# Mutating a minibinder against a Tenacibaculum lipocalin-like domain-containing protein

Target sequence: MKRVIILLFLMLGTTSLSYSQELKTLVSGKWFVDSMKIGDEKFEFSDGKNWLELSPDGRYQVMMSNKEESGTWKLIAGAKELEFDNESFEENLKIEKITETMLLVSARNKETIYTMWLKK

Starting binder: SIALAFMMAFFIKAAEEGKVEKVVRFLEKRVERAKTSKDIEKVKKLLRSLISVLEDQIKNSDDDDEESKKRKENMKELLKELKKLLEELEKSQ

The site lies mostly on the target's β-strands. Binder helix 1 rests on a hydrophobic surface that includes target Met36, Ile38, Phe43, Phe45, Met64, Tyr114 and Met116. Helix 2 forms salt bridges to target Glu41 and Glu111, and helix 3 reaches the loop around target Phe89.

All structures and binding changes here are computational predictions, not observations. Each step mutates the current lead, the best design so far.

## A5R/F10L

What's the verdict on A5R/F10L? Neutral: predicted binding is about the same, and the starting design remains the lead.

Binder Arg5 adds a salt bridge to target Glu69. Binder Leu10 keeps target Met36, Ile38 and Phe43 but trades Lys37 and Glu41 for Tyr114. The binder also shifts position, so gains and losses may cancel.

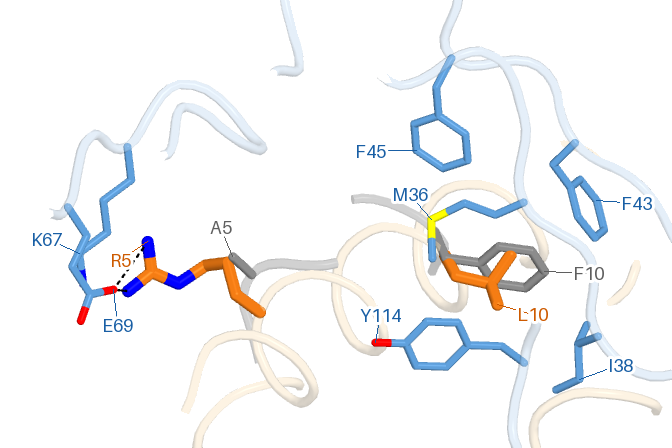
F10L and A5R near target Ile38, Phe43 and Glu69, with old side chains gray, new ones orange and target residues blue. These views use one predicted model apiece and draw its polar contacts as dashes; the discussion ignores those that don't recur across predictions.

## F6L/A14Y

Which is predicted to bind more tightly, F6L/A14Y or the current lead? The lead.

The smaller binder Leu6 retains target Met36 and Met116 but loses Met64. Binder Tyr14 reaches beyond target Phe43 to Ile38 and hydrogen-bonds to Glu41. Either lost packing at 6 or added bulk at 14 could be the cost.

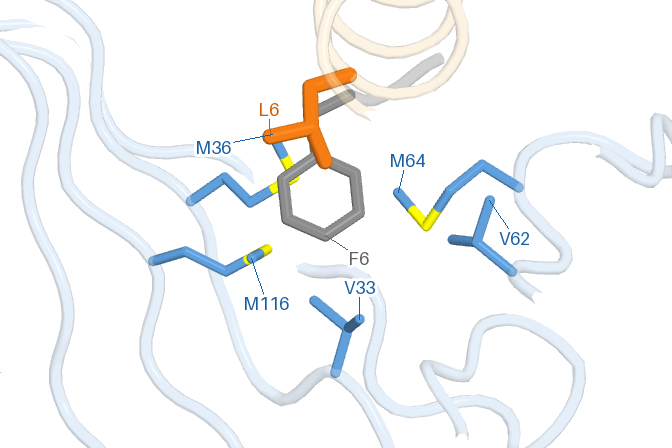
F6L beside target Met36, Met64 and Met116.

## A9W/K42T

Should we worry about A9W/K42T? Yes, binding is predicted to worsen sharply.

Binder Trp9, despite its size, gains no partner beyond target Met64. Binder Thr42 still touches target Phe89 but loses lysine's hydrogen bond to the Ser88 backbone. That loss or a poorly accommodated indole may contribute, though the contacts hardly explain so large a drop.

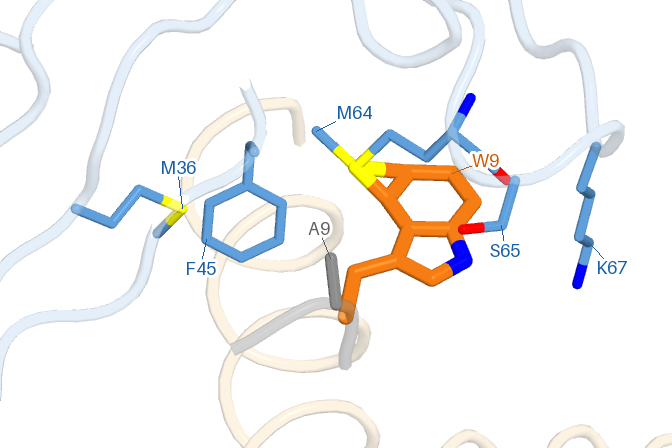
A9W among target Met36, Phe45, Met64 and Ser65.

## A3I/K13Y

How does A3I/K13Y fare? Very unfavorably, with much weaker predicted binding.

Binder Ile3 touches target Glu90, as alanine does. Binder Lys13 lies against both target Phe43 and Phe45, whereas tyrosine keeps only Phe45. Lysine's flexible carbon chain may suit this pair of rings better, although the two mutations cannot be separated.

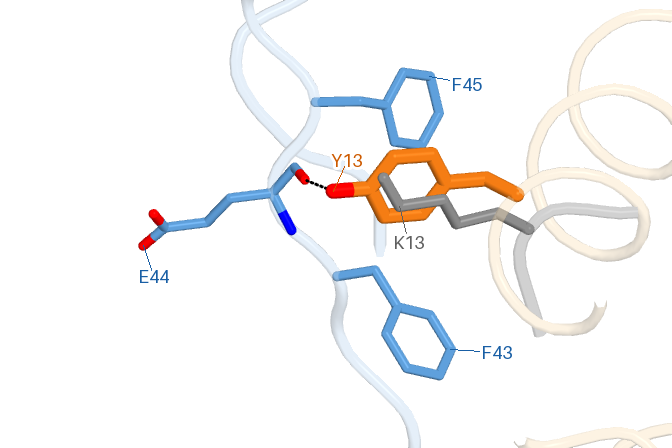
K13Y beside target Phe43, Glu44 and Phe45.

## A14D/K22Y

Between A14D/K22Y and the current lead, which has the stronger computed binding? The lead, by far.

In the lead, binder Ala14 sits against target Phe43, and binder Lys22 pairs with target Glu41. The variant cannot be placed reliably, so its contacts are unknown. Plausibly, putting an acid beside a hydrophobic ring while removing a salt bridge is costly.

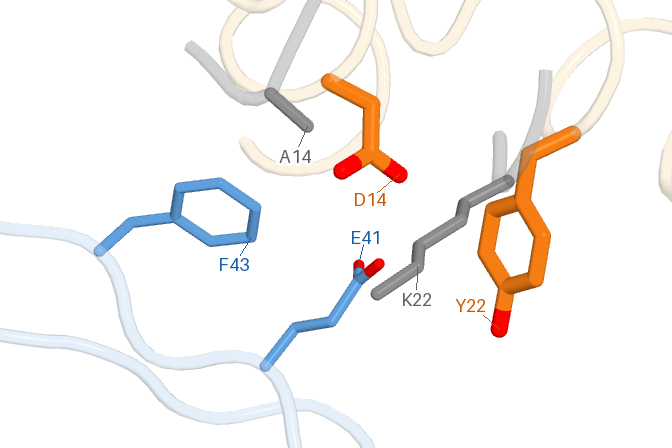
A14D and K22Y with target Glu41 and Phe43.

## F6M/M8V

Is F6M/M8V cause for concern? No, it is expected to enhance binding, and it becomes the current lead.

Binder Met6 keeps target Met36 and Met116 and exchanges Met64 for Tyr114, perhaps because a flexible chain adapts to this surface. Binder position 8 only grazes the target before and after. Elsewhere, binder Ile2 gains a backbone hydrogen bond to target Glu90, and binder Leu4 meets target Phe89. Neither mutation can claim the gain alone.

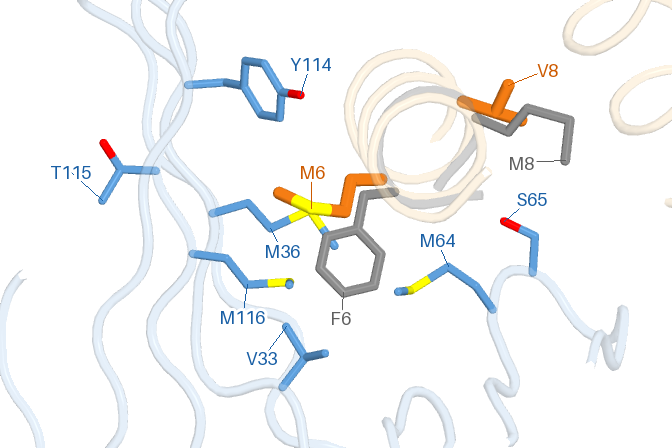
F6M and M8V near target Met36, Ser65, Tyr114 and Met116.

## A3F/Q57H

What's the verdict on A3F/Q57H? Neutral: modelled binding barely moves, so the lead stays.

Binder Phe3 reaches target Leu93 and Ala107, but gives up alanine's contacts with Phe89 and Tyr114 and its backbone hydrogen bond to Glu90. This looks like an even trade. Binder His57 loses only a faint contact with target Ser65.

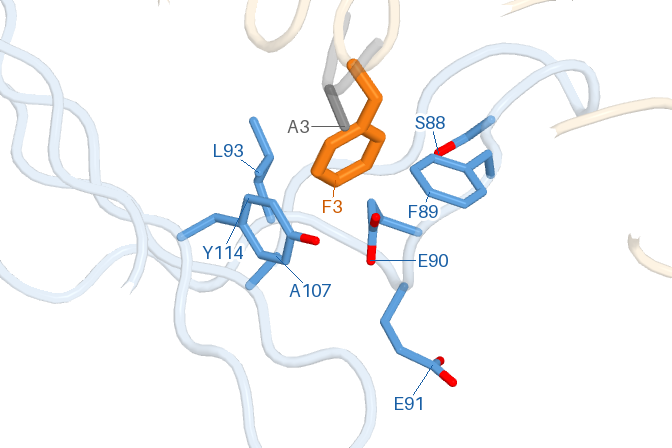
A3F among target Phe89, Glu90, Leu93 and Ala107.

## A3L/D39E

Which is predicted to bind more tightly, A3L/D39E or the current lead? The variant, which takes over as lead.

Binder Leu3 also loses the hydrogen bond to target Glu90, but adds Ala107 while retaining Phe89 and Tyr114. Binder Glu39 preserves aspartate's salt bridge to target Lys110. Better hydrophobic filling by leucine is a plausible cause, though the longer acid may help too.

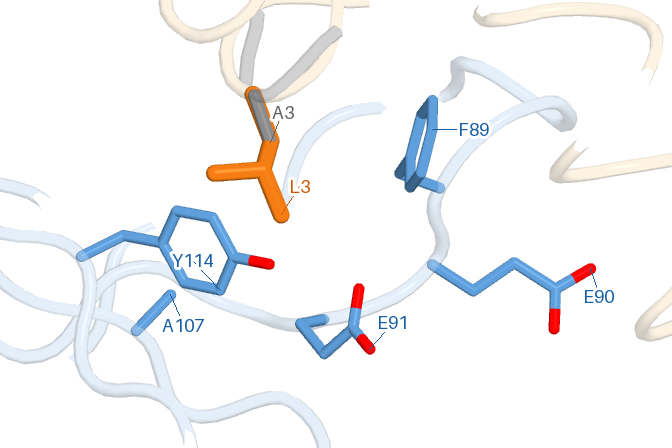
A3L beside target Phe89, Ala107 and Tyr114.

## F10Y/R33F

Should we worry about F10Y/R33F? No, it seems to leave predicted binding alone, and the lead is unchanged.

Binder Tyr10 keeps phenylalanine's packing and adds hydrogen bonds to the backbone of target Ile38 and Glu41. Binder Phe33 forfeits arginine's salt bridge to target Glu111 and the hydrogen bond with Lys110. Binder Lys19 and Lys22 also lose packing, possibly offsetting the new bonds.

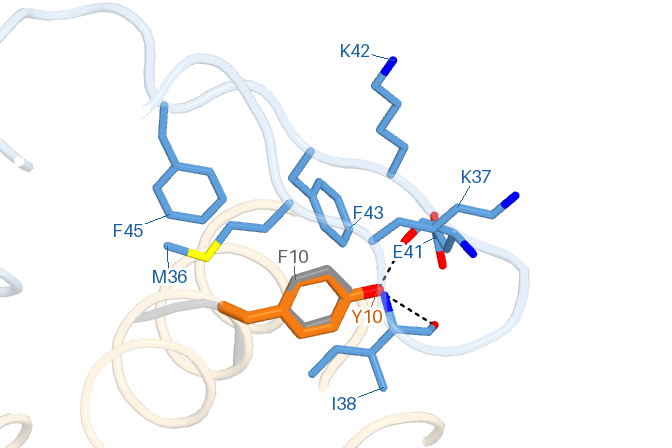
F10Y near target Ile38, Glu41 and Phe43.

## K13S/V53E

How does K13S/V53E fare? Badly: predicted binding is much weaker.

Binder Ser13 keeps target Phe45 but loses Phe43, while binder Lys22 loses a salt bridge to target Asp40. Binder Glu53 forms a salt bridge with target Lys67, where valine only packs. The shortened side chain at 13 is a reasonable suspect, since K13Y loses the same ring.

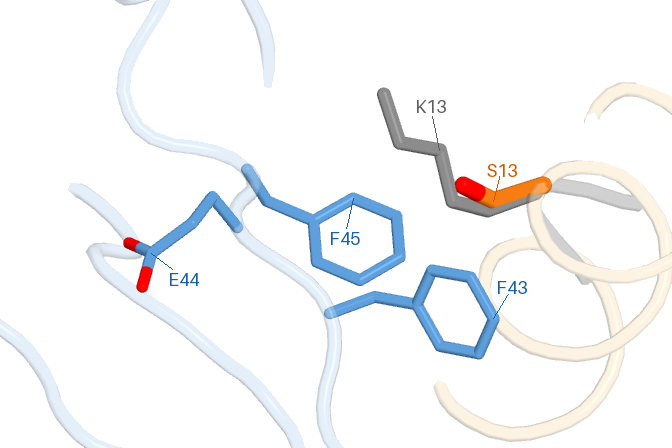
K13S beside target Phe43, Glu44 and Phe45.

## K35L/Q57H

Between K35L/Q57H and the current lead, which has the stronger computed binding? Neither; they look equivalent, and the lead stays.

Binder position 35 lies in a loop with no lasting target contact as lysine or leucine. Binder His57 rests more fully on target Ser65 than glutamine does, apparently to little effect.

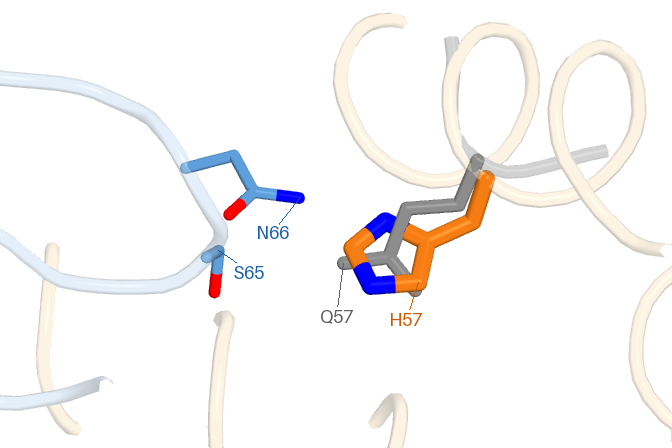
Q57H next to target Ser65 and Asn66.

## K13N/Q57Y

Is K13N/Q57Y cause for concern? Yes, a large loss of binding is predicted.

Binder Tyr57 loses glutamine's light touch on target Ser65. Binder Asn13 still meets target Phe43 and Phe45, so merely touching both rings seems insufficient. As with K13S/V53E, binder Lys19 and Lys22 lose packing against target Glu41, and the salt bridge to target Asp40 disappears. Length or positive charge at 13 may matter.

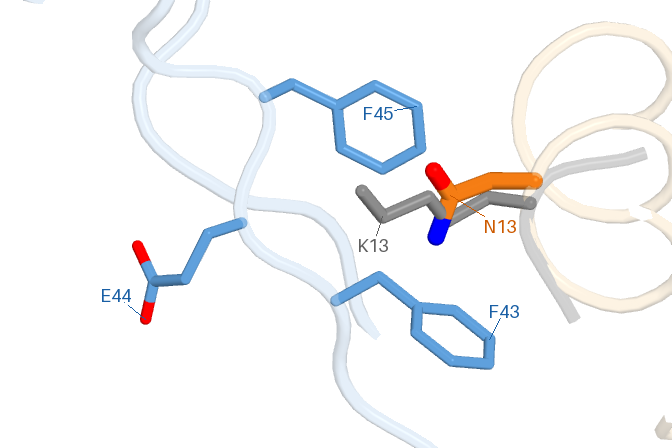
K13N beside target Phe43, Glu44 and Phe45.

## L3Y/F26L

What's the verdict on L3Y/F26L? Unfavorable, with weaker modelled binding.

Binder Tyr3 hydrogen-bonds to the backbone of target Glu91 and Leu93 but leaves leucine's partners, Phe89, Ala107 and Tyr114. Binder Leu26 loses phenylalanine's hold on target Ile38 and Thr112. The new polar bonds probably cannot repay packing lost at two sites.

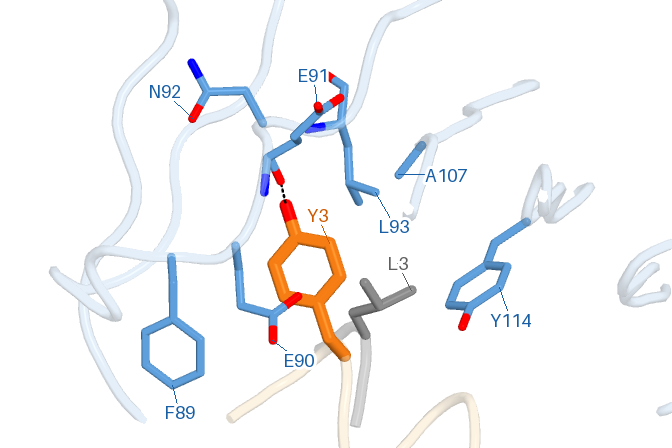
L3Y among target Phe89, Glu91, Leu93 and Tyr114.

## L4I/V53Q

Which is predicted to bind more tightly, L4I/V53Q or the current lead? Neither stands out, so the lead is kept.

Binder Ile4 loses leucine's contact with target Phe89. Binder Gln53 stays against target Lys67 and adds a hydrogen bond to the Ser65 backbone. With one salt bridge gained and another lost elsewhere, the changes may balance.

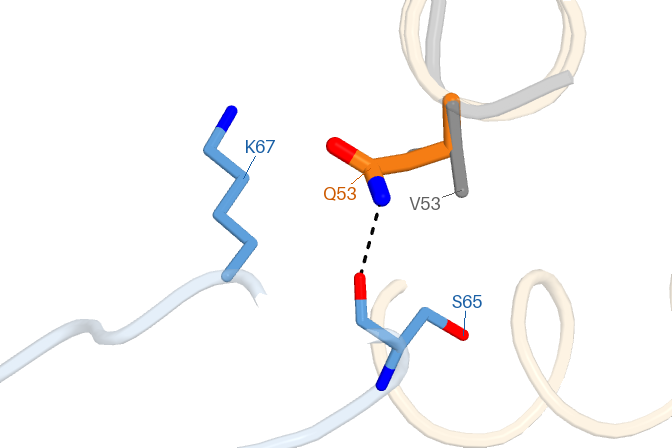
V53Q next to target Ser65 and Lys67.

## M6F/F10Y

Should we worry about M6F/F10Y? No, computed binding holds about steady, though the pair is not adopted.

Binder Phe6 keeps methionine's partners and adds target Ile38, suggesting that methionine is not essential in this background. Binder Tyr10 hydrogen-bonds to the backbone of target Glu41, while binder Lys19 and Lys22 again lose contacts.

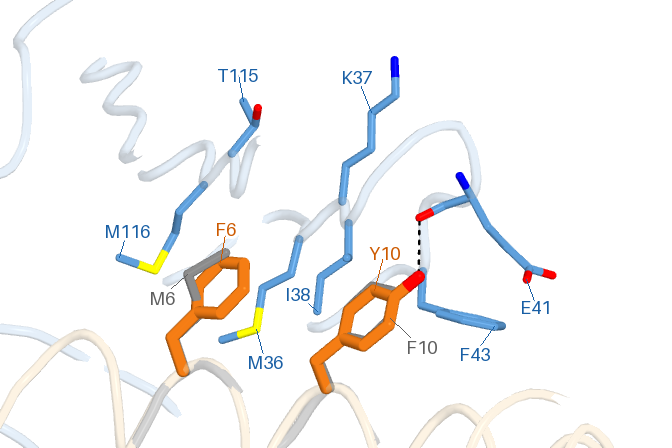
F10Y and M6F near target Met36, Ile38, Glu41 and Met116.

## F10Y/K13R

How does F10Y/K13R fare? Evenly: predicted binding is similar, and the lead stays.

Binder Tyr10 again bonds to the backbone of target Glu41. Binder Arg13 keeps target Phe43 and Phe45 and adds a hydrogen bond to the Glu44 backbone. Unlike tyrosine, serine and asparagine, arginine is both long and positive, which may explain why it is tolerated.

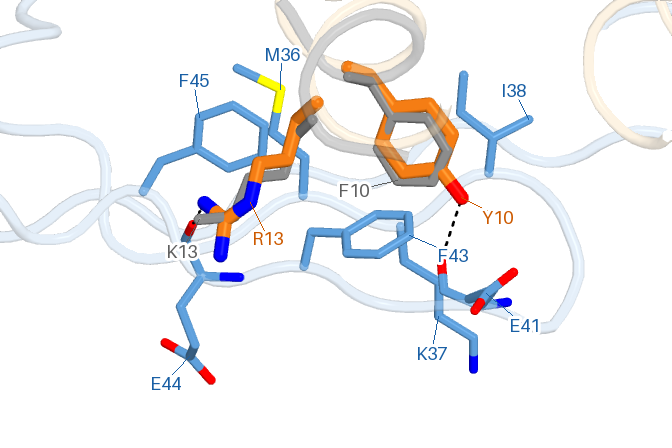
F10Y and K13R with target Glu41, Phe43, Glu44 and Phe45.

## F10Y/K45E

Between F10Y/K45E and the current lead, which has the stronger computed binding? They look alike, so nothing is carried forward.

Binder Glu45 hydrogen-bonds to target Ser88, whereas lysine has no stable partner. Binder Tyr10 bonds to the backbone of target Ile38 and Glu41, but packing lost by binder Lys19 and Lys22 may again cancel the benefit.

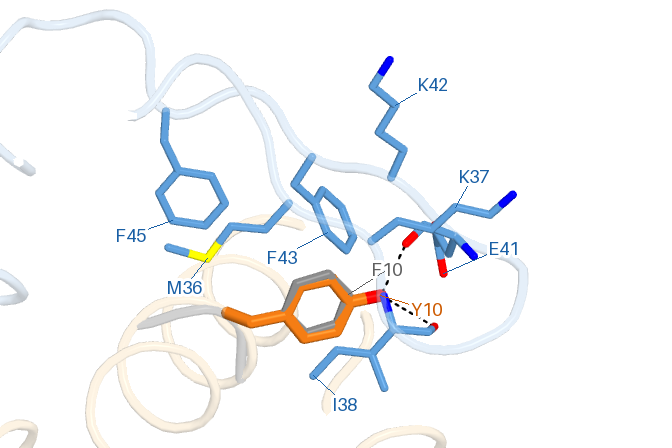
F10Y beside target Lys37, Ile38 and Glu41.

## F10Y/V53A

Is F10Y/V53A cause for concern? No, little change in binding is expected, and the lead remains.

Binder Ala53 only brushes target Lys67, suggesting that valine's packing there matters little. Binder Tyr10 repeats its hydrogen bonds to target Ile38 and Glu41, with the same losses at binder Lys19 and Lys22.

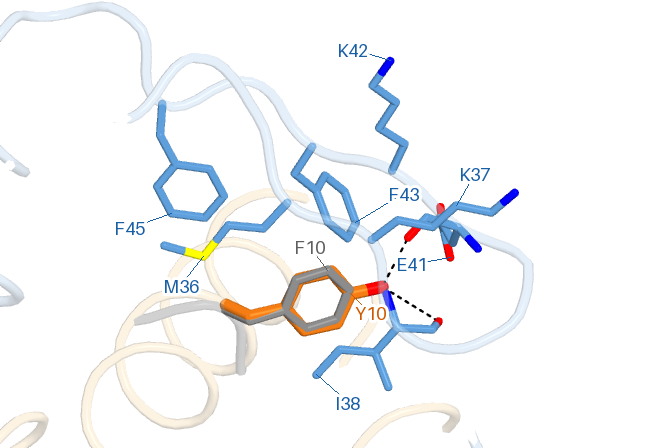
F10Y among target Met36, Ile38, Glu41 and Phe43.

## M7Q/A9E

What's the verdict on M7Q/A9E? Favorable: predicted binding improves, making this the current lead.

Binder Gln7 keeps target Tyr114 but loses Phe89. Where binder Ala9 scarcely reaches the target, glutamate lies against target Met36, Phe45 and Asn50 and hydrogen-bonds to both the backbone and side chain of Ser65. Its nonpolar stem and polar tip seem suited to this mixed patch, although its effect is not isolated from M7Q.

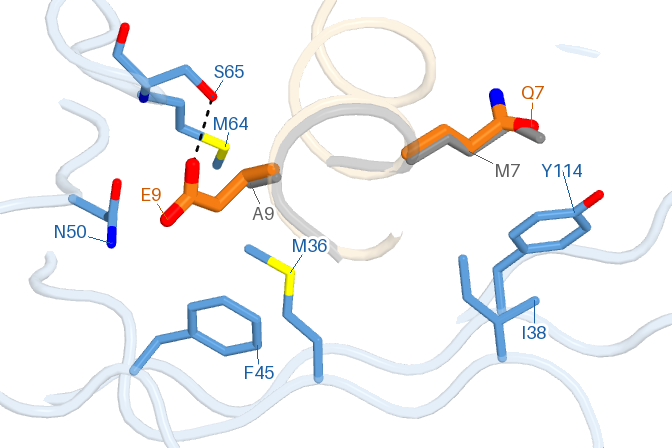
A9E and M7Q near target Met36, Phe45, Asn50, Ser65 and Tyr114.

## A3L/F6M/M7Q/M8V/A9E/D39E

The best design overall combines F6M/M8V, A3L/D39E and M7Q/A9E. It is predicted to bind far better than the start, with a confidently modelled interface.

Final binder: SILLAMQVEFFIKAAEEGKVEKVVRFLEKRVERAKTSKEIEKVKKLLRSLISVLEDQIKNSDDDDEESKKRKENMKELLKELKKLLEELEKSQ

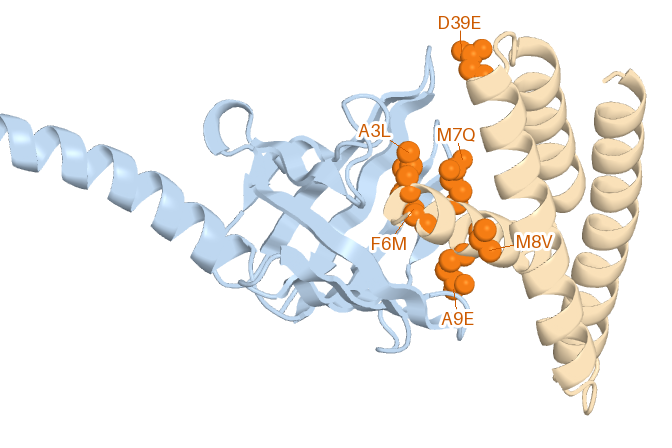
The final complex, with the target pale blue, the binder pale orange and side chains that differ from the start as orange spheres.

## What the target wants

Because the mutations come in pairs, preferences at single positions are inferences. The predictions favor a hydrophobic face on binder helix 1: leucine at 3 against target Ala107 and Tyr114, methionine or phenylalanine at 6 against target Met36 and Met116, and phenylalanine at 10 across target Ile38 and Phe43. Tyrosine at 10 is tolerated, but its hydrogen bonds bring no evident gain.

Beside that face, they favor glutamate at binder position 9, reaching target Ser65, and lysine or arginine at 13, over target Phe43 and Phe45. The best binder also retains a small Ala14, Phe26 against target Ile38, and salt bridges from its Lys19 and Lys22 to target Glu41 and from its Glu39 to target Lys110.

The predictions most consistently disfavor variants with an uncharged residue at binder position 13. They also counsel caution with tryptophan at 9, isoleucine or tyrosine at 3, leucine at 6 or 26, aspartate or tyrosine at 14, and removal of the binder's lysines at 22 and 42.